Q: The starting design is an antibody Fv against a bacterial RNA-binding protein.

Target: MAQTEHNDVILESTITCPHCGHQQLERMPVNACVHFYDCVGCGQMLRPRPGDCCVFCSYGSVKCPSCQ

Starting design: VH: EVQLVESGPALVKPTQTLTLTCSFSGFSLDDDNVMLSWIRQPPGKALEWLALIYHFEGEDYITYSSSLKTRLTISKDTSKSQVVLTMTNMDPVDTATYYCARTYPKNPGQGSAFDLWGRGTLVTVSS VL: QPVLTQPPSASGTPGQRVTISCSGSSSNIGRSYVSWYQQVPGTAPKLLIYGNSYRASGVPDRFSGSKSATSASLAISGLQSEDEADYYCAARDLSLGSEYVFGGGTKLTVL

The two are predicted to dock like this:
Amino acid sequence: MAQTEHNDVILESTITCPHCGHQQLERMPVNACVHFYDCVGCGQMLRPRPGDCCVFCSYGSVKCPSCQ
Amino acid sequence: EVQLVESGPALVKPTQTLTLTCSFSGFSLDDDNVMLSWIRQPPGKALEWLALIYHFEGEDYITYSSSLKTRLTISKDTSKSQVVLTMTNMDPVDTATYYCARTYPKNPGQGSAFDLWGRGTLVTVSS
Amino acid sequence: QPVLTQPPSASGTPGQRVTISCSGSSSNIGRSYVSWYQQVPGTAPKLLIYGNSYRASGVPDRFSGSKSATSASLAISGLQSEDEADYYCAARDLSLGSEYVFGGGTKLTVL
């Protein structure tokens, strides 16, 4: 198998807040990148770490759909 | 003094491309805490958010309204302290006052809000 | 259709208390902060409330905001004639990425 298309995109990802440790299960949008996100636990605005395309790539258990 | 000023054509014909410029002073888009948005309001109607741009830790981020994203392009010119919005294929329903607005978090963990607005510029789309 | 639902109009007499509702969903109000804007006709909007309940600088304390579940409310006590304006709520919507959404606006008339 040389390369697999994105046939089984995972839409659920658990964000772990780097500030307070709160874990929040989220359903990721398919057609949009999430560039900022308010932590449900502490309210701090999360933004992607350098080199990451979205907050799910930085803090999520599963990368955003476009990066899968 | 912190200011935002919108500029662009008052009249655009259907199918033409609109280009709007937001000139700002008193702050920098290289400030990680600042985001700049375009918002429009058709006469007598509600506000509609269009796009934003911001800088964070060496990278620029752009988000477009999902309903309009195929028609919108936002960019910045840091040497001129300007943000430019381009909207293609204009139609009479796009007649609106177009605002440039700054988004800034007031305190950590309190979310961001549009704390500074330009005066707006009316764009009429008519043959 | 606006993503956030507001009543199109509200009214009150001077000195009374008026509330303006803003109904959303778990993807917007239920997960992000609400802000409120006042727009006097012919002028740009002005920030009133951010972070659900904090007043912006210079906003009188008779303006207050609150949020419960997927709904938010703006209350204006001691209503004055200069409060006659359009009022908009706003929030981000996670289902739309990092997109901001506005309510349809409420025209407040002071009788």

How does it sit on the target?

A: All structures and outcomes here are computed predictions, untested by experiment. Numbering is sequential along each chain; binder residues are marked VH or VL, and the rest are the target's.

Both chains gather around target Phe36, which meets VH Met35, Leu52 and Tyr54 and VL Arg92, Ser98 and Tyr100. VH also reaches target His35 and Arg47, while VL Arg31 and VL Arg92 form salt bridges with target Glu26 and Asp38, respectively.

Q: What happens with VH D32R and G109Y plus VL R31L and G97V?

A: The VH Asp32 backbone hydrogen-bonds to Arg47, and VL Arg31 pairs with Glu26. VH Gly109 grazes the target around Gly43, and VL Gly97 around Ala32. Predicted affinity falls sharply. No reliable binding pose emerges, so contacts cannot show which swap is responsible.

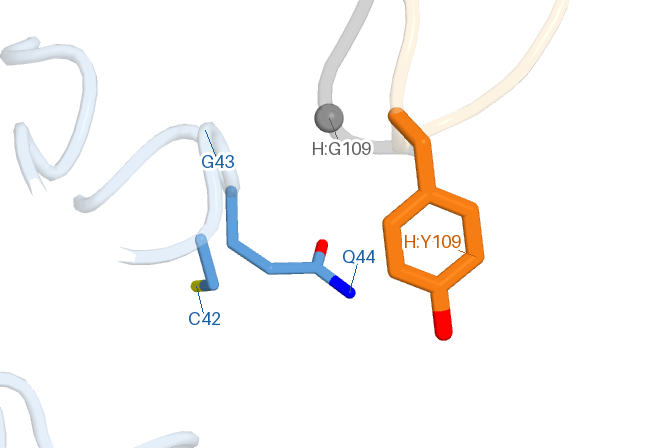
VH G109Y laid onto the starting pose near target Cys42, Gly43 and Gln44, with the old residue gray, the new orange and the target's blue. Here and below, any dashes link polar atoms that lie close in one sampled model; the text goes by what most predictions agree on, which may be fewer bonds.

Q: What about VH D32E and Y54E?

A: VH Asp32 bonds to Arg47; VH Tyr54 bonds to the His35 backbone and rests against His35, Phe36 and Arg47. The predicted effect is neutral. VH Glu54 bonds to His35 and forms a salt bridge with Arg47, but VH Glu32 loses the backbone bond and VL Tyr100 leaves Phe36. Gains and losses may cancel.

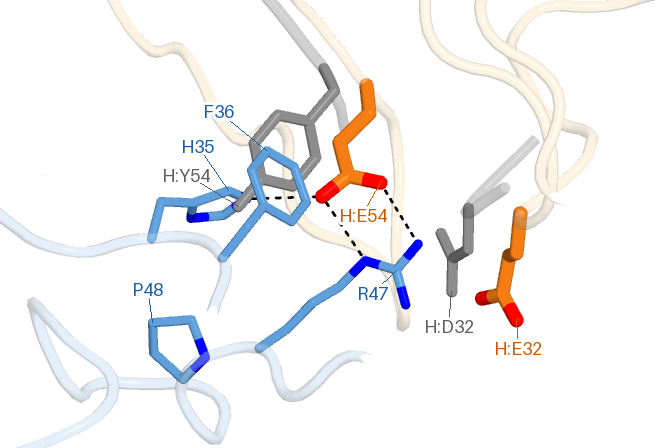
VH Y54E and D32E with target His35, Phe36 and Arg47.

Q: And VH D32S, L52F and Y61F with VL Y33L?

A: VH Asp32 meets Arg47, VH Leu52 meets Phe36, VH Tyr61 meets His35 and Pro48, and VL Tyr33 covers Asp38 and Gly43. Predicted affinity holds about level. VH Ser32 keeps the backbone bond, VH Phe52 stays on Phe36 and VL Leu33 adds a backbone bond to Asp38. VH CDR3 gains contacts too, perhaps offset by VH Phe61 only skimming His35.

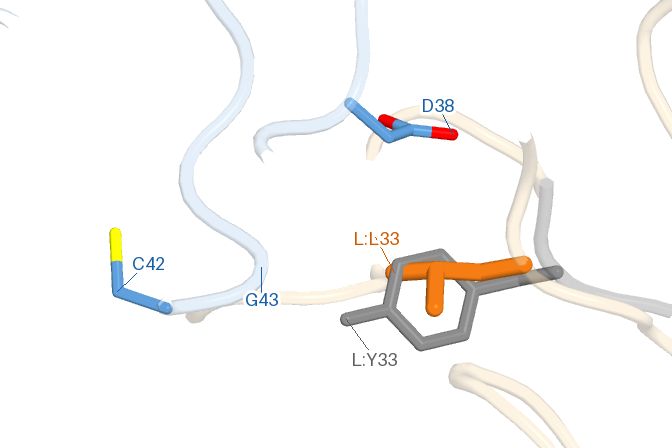
VL Y33L beside target Asp38, Cys42 and Gly43.

Q: How do VL R31K and S98F fare?

A: VL Arg31 pairs with Glu26, and VL Ser98 hydrogen-bonds to the backbone of His35 and Phe36. The modelled interaction gets weaker, and the pose is uncertain. A phenyl ring cannot replace serine's hydrogen bonding and may crowd that backbone, though the lysine could also contribute.

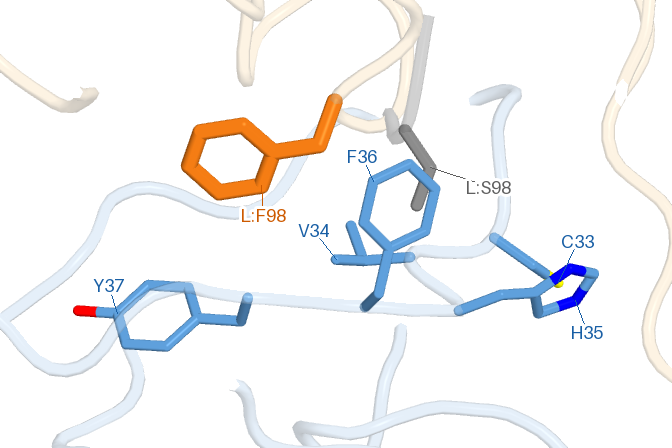
VL S98F with target Val34, His35 and Phe36.

Q: What do VH M35F and Y54A do?

A: VH Met35, in CDR1, touches Phe36 and Met45; VH Tyr54, in CDR2, spans His35, Phe36 and Arg47. Predicted affinity rises, and this design becomes the current lead. VH Phe35 keeps the methionine's partners and adds Arg47, while VH Ala54 still touches Phe36. New hydrogen bonds elsewhere reach Arg47, Asp38 and Gly43. Removing one ring may make room for the other, but neither swap can be credited alone.

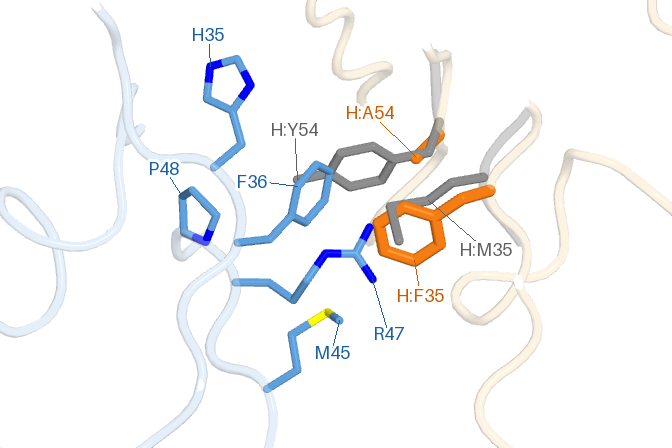
VH Y54A and M35F with target His35, Phe36, Met45 and Arg47.

Q: From there, what about VH F56L and S112G with VL Y33T and G97R?

A: VH Phe56 lies against Arg47, and VL Tyr33 against Asp38 and Gly43. VH Ser112 brushes Met45, and VL Gly97 the loop around Ala32. The modelled interface deteriorates badly. VL Arg97 reaches Asn31 and Ala32, but the three smaller replacements make little or no contact, and VH Leu52 and VH Ala54 leave Phe36. Lost packing plausibly outweighs the gains.

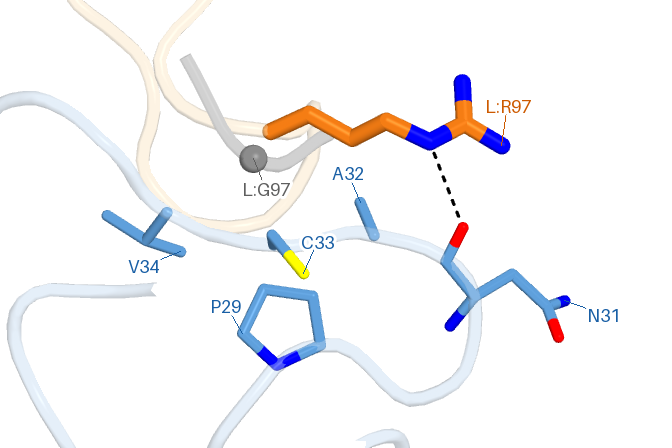
VL G97R near target Asn31, Ala32 and Val34.

Q: And VH E57Y and E59S with VL R31S and Y33L?

A: VH Glu57 rests on Pro50, which VH Glu59 only grazes. VL Arg31 pairs with Glu26, and VL Tyr33 covers Asp38 and Gly43. The set is expected to help and joins the current lead. VH Tyr57 sits on Pro50, VH Ser59 has no lasting contact, VL Ser31 hydrogen-bonds to Glu26, and VL Leu33 keeps the tyrosine's packing. VH Ser112 gains bonds to Asp38. Those bonds or the aromatic ring against proline could explain the gain.

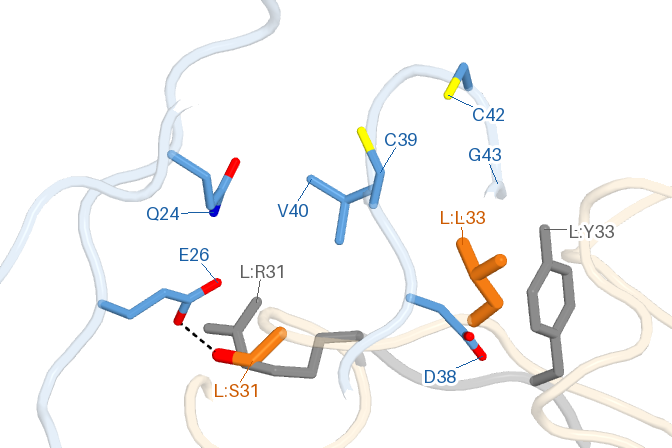
VL Y33L and R31S with target Glu26, Asp38 and Gly43.

Q: What does VL S98D do alone?

A: VL Ser98, in CDR3, touches Phe36 and bonds to the backbone there and at His35. The modelled interaction gets stronger, so the swap is carried forward. Aspartate keeps those bonds, adds one to the His35 side chain and packs along Val34 to Phe36. VH Tyr61 also bonds to His35. A short carboxylate, a good hydrogen-bond acceptor, seems well matched to this loop's donors.

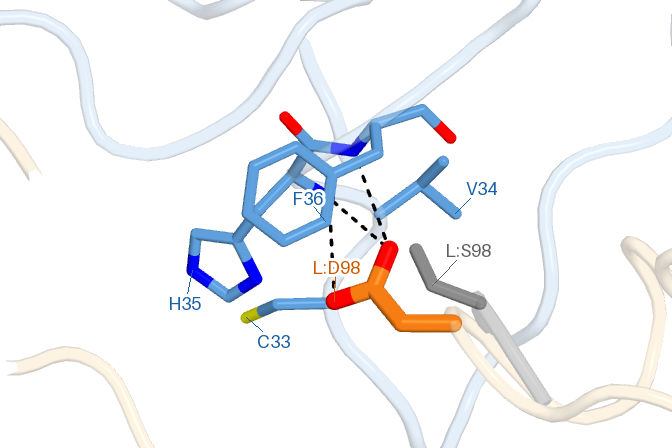
VL S98D with target Val34, His35 and Phe36.

Q: How about VL L94I?

A: VL Leu94 nestles against target Glu26, Val34 and Phe56. Predicted affinity hardly moves, and leucine stays. Isoleucine loses target Phe56 but keeps the other two, suggesting that a similar hydrophobic shape suffices.

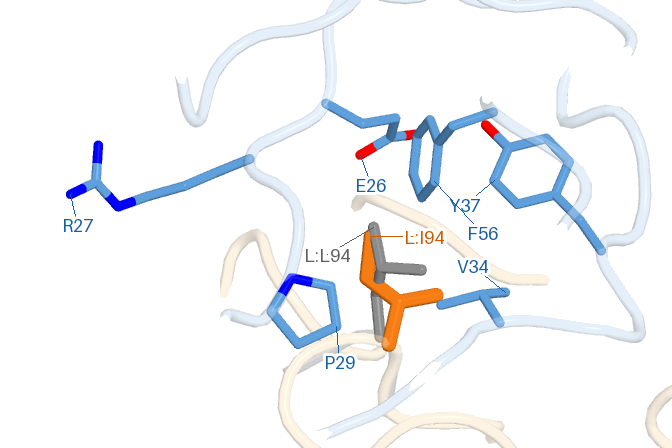
VL L94I among target Glu26, Val34 and Phe56.

Q: And VH G109W?

A: VH Gly109, in CDR3, shares a backbone-to-backbone hydrogen bond with Gly43. The swap is expected to make little difference and is not kept. Tryptophan spreads over Val40 to Gly43, but that bond disappears, along with packing by VH Pro105 and VH Pro108. It looks like an even trade.

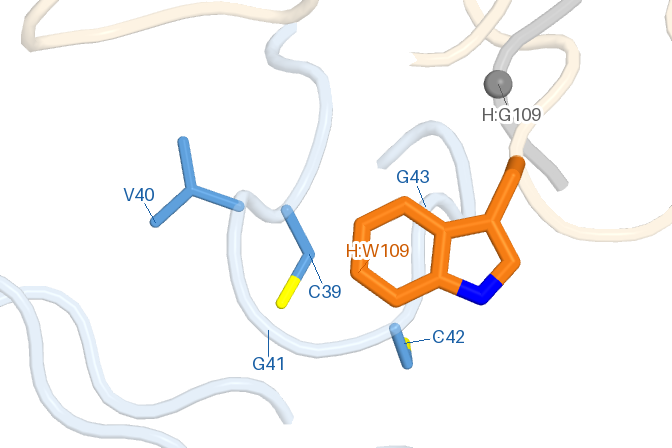
VH G109W beside target Cys39 through Gly43.

Q: What comes of VH G111A with VL S31P, G97A and D98E?

A: VH Gly111 skims Asp38 and Met45, and VL Gly97 the Ala32 loop. VL Ser31 bonds to Glu26, and VL Asp98 to His35 and Phe36. The predicted effect is strongly negative. VH Ala111 meets Met45, but VL Pro31 loses the Glu26 bond, VL Glu98 misses the Phe36 backbone, and VL Arg92 loses its salt bridge. These polar losses may be the cause, though no single swap is isolated.

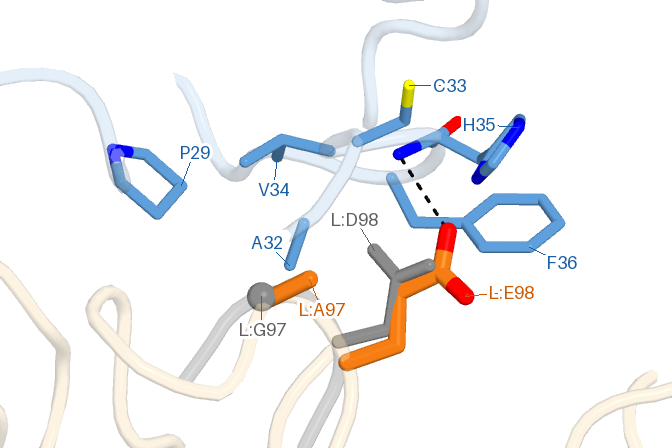
VL D98E and G97A with target Ala32 through Phe36.

Q: What about VH F56Y and P105V?

A: VH Phe56 now contacts Arg47 and Pro48, and VH Pro105 contacts Met45. Predicted affinity stays similar, so the current lead stands. Tyrosine retains Arg47 and valine retains Met45, apparently doing much the same jobs.

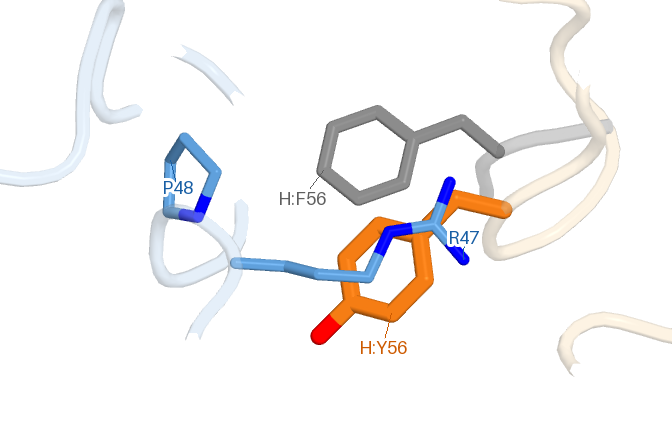
VH F56Y beside target Arg47 and Pro48.

Q: How does VL L94D fare?

A: VL Leu94 lies against target Glu26, Val34 and Phe56. The modelled interaction gets much weaker. Aspartate gives up that packing and puts a negative charge near Glu26; the VL Ser31 bond to Glu26 and the VL Arg92 salt bridge also vanish. Since isoleucine is tolerated, repulsion and lost hydrophobic contact are the likely causes.

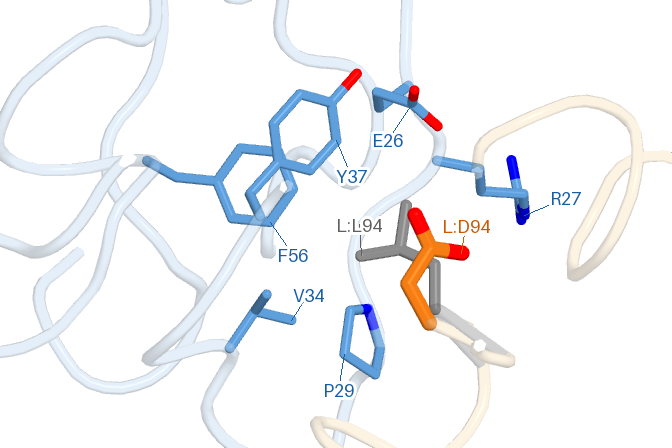
VL L94D among target Glu26, Val34 and Phe56.

Q: And VH D32Y with VL S95D?

A: VH Asp32 bonds through its backbone to Arg47, while VL Ser95 brushes Pro29. The pair is expected to hurt. VH Tyr32 has no stable contact, VL Asp95 only grazes the Pro29 region, and VL Arg92 again loses its bridge to Asp38. Either lost interaction could matter.

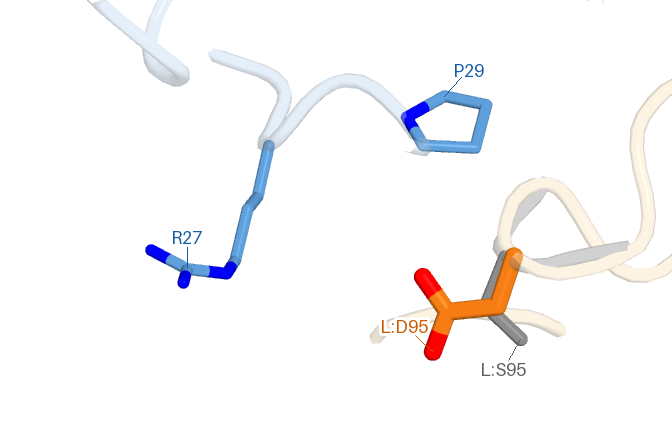
VL S95D near target Arg27 and Pro29.

Q: What does VH K106S do?

A: VH Lys106, in CDR3, makes no consistent contact with the target. The predicted effect is negligible, and lysine stays. Serine makes none either, which probably explains the tolerance, although VH Phe56 slips off Arg47 and Pro48.

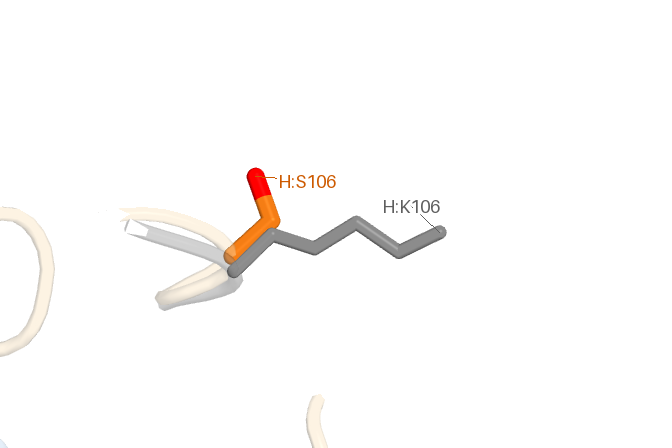
VH K106S, with no target residue close enough to draw.

Q: How about VH G111N with VL L33E?

A: VH Gly111 lightly touches Asp38 and Met45, and VL Leu33 covers Asp38 and Gly43. Predicted affinity falls steeply. With no dependable pose, any explanation is tentative: glutamate may repel Asp38, or asparagine may not fit where glycine does.

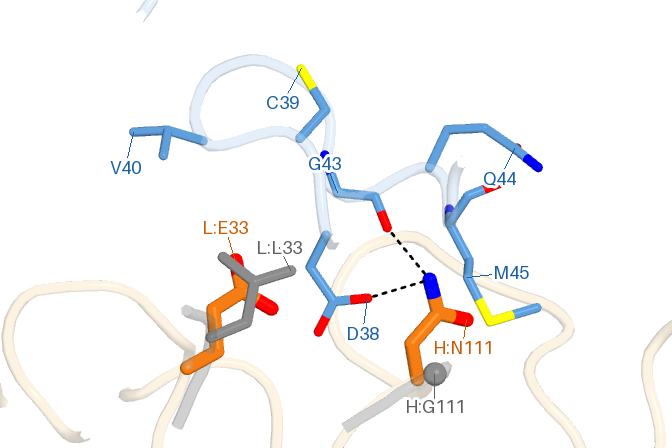
VH G111N and VL L33E with target Asp38, Gly43 and Met45.

Q: And VH N33Q with F56W?

A: VH Asn33 just reaches Arg47, and VH Phe56 rests on Arg47 and Pro48. The modelled interaction is about as strong as before, and neither swap is kept. VH Gln33 leans on Arg47, while VH Trp56 trades Pro48 for Phe36 and Met45. The contacts do not explain why the extra packing brings no gain.

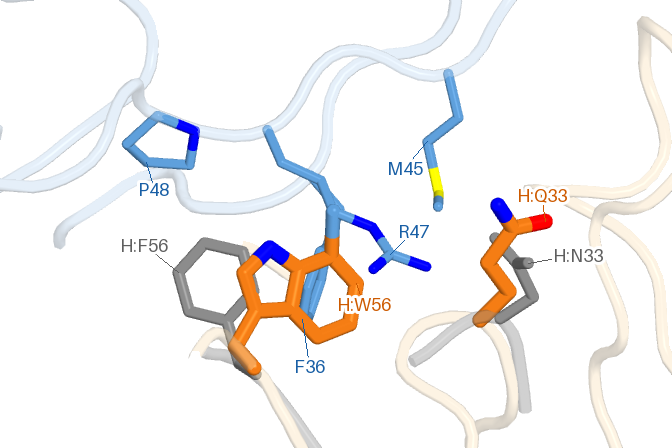
VH F56W and N33Q with target Phe36, Met45, Arg47 and Pro48.

Q: What about VH F56Y by itself?

A: VH Phe56 again starts on Arg47 and Pro48. Predicted affinity is essentially unchanged. Tyrosine shifts to Phe36, suggesting that an aromatic ring here has several comparable resting places.

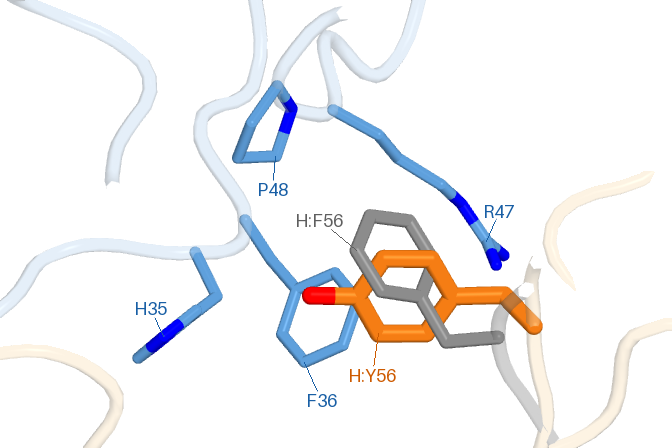
VH F56Y with target His35, Phe36, Arg47 and Pro48.

Q: Which design comes out best overall?

A: It carries VH M35F, Y54A, E57Y and E59S with VL R31S, Y33L and S98D. Its predicted affinity is far above the start's, and its interface is modelled with confidence.

Its sequence: VH: EVQLVESGPALVKPTQTLTLTCSFSGFSLDDDNVFLSWIRQPPGKALEWLALIAHFYGSDYITYSSSLKTRLTISKDTSKSQVVLTMTNMDPVDTATYYCARTYPKNPGQGSAFDLWGRGTLVTVSS VL: QPVLTQPPSASGTPGQRVTISCSGSSSNIGSSLVSWYQQVPGTAPKLLIYGNSYRASGVPDRFSGSKSATSASLAISGLQSEDEADYYCAARDLSLGDEYVFGGGTKLTVL

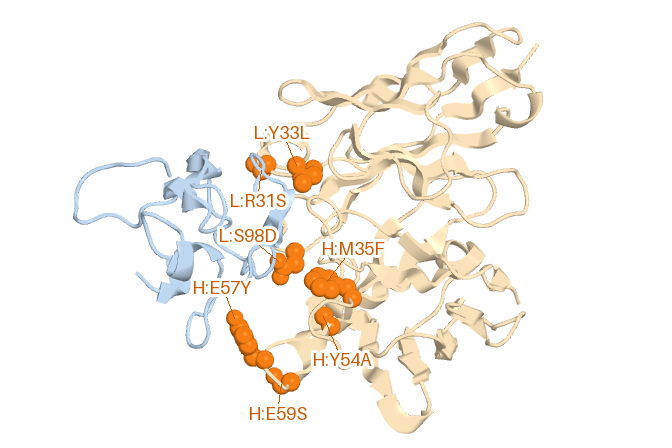
The whole final complex, target pale blue and binder pale orange, with side chains that differ from the start as orange spheres.

Q: So what does this target want from a binder?

A: The predictions favor a close fit around target His35 and Phe36. Aspartate at VL 98 supplies hydrogen bonds and is the only swap that helps in isolation. VH Phe35, introduced together with the small VH Ala54, supplies aromatic packing alongside VH Tyr61. Toward Arg47 and Pro50, they favor rings at VH 56 and 57, with latitude in the ring at VH 56.

Target Asp38 is met by the positive VL Arg92, the polar VH Ser112 and the nonpolar VL Leu33. Near Glu26 and Val34, leucine or isoleucine suits VL 94, and a hydrogen-bonding serine serves at VL 31.

The predictions argue most clearly against aspartate at VL 94, and losing the VL Arg92 salt bridge repeatedly accompanies a weaker modelled interaction. Larger side chains at VL 98, glutamate or threonine at VL 33, and replacements for VL Gly97 or VH Gly111 also look risky, though that evidence comes only from combined swaps.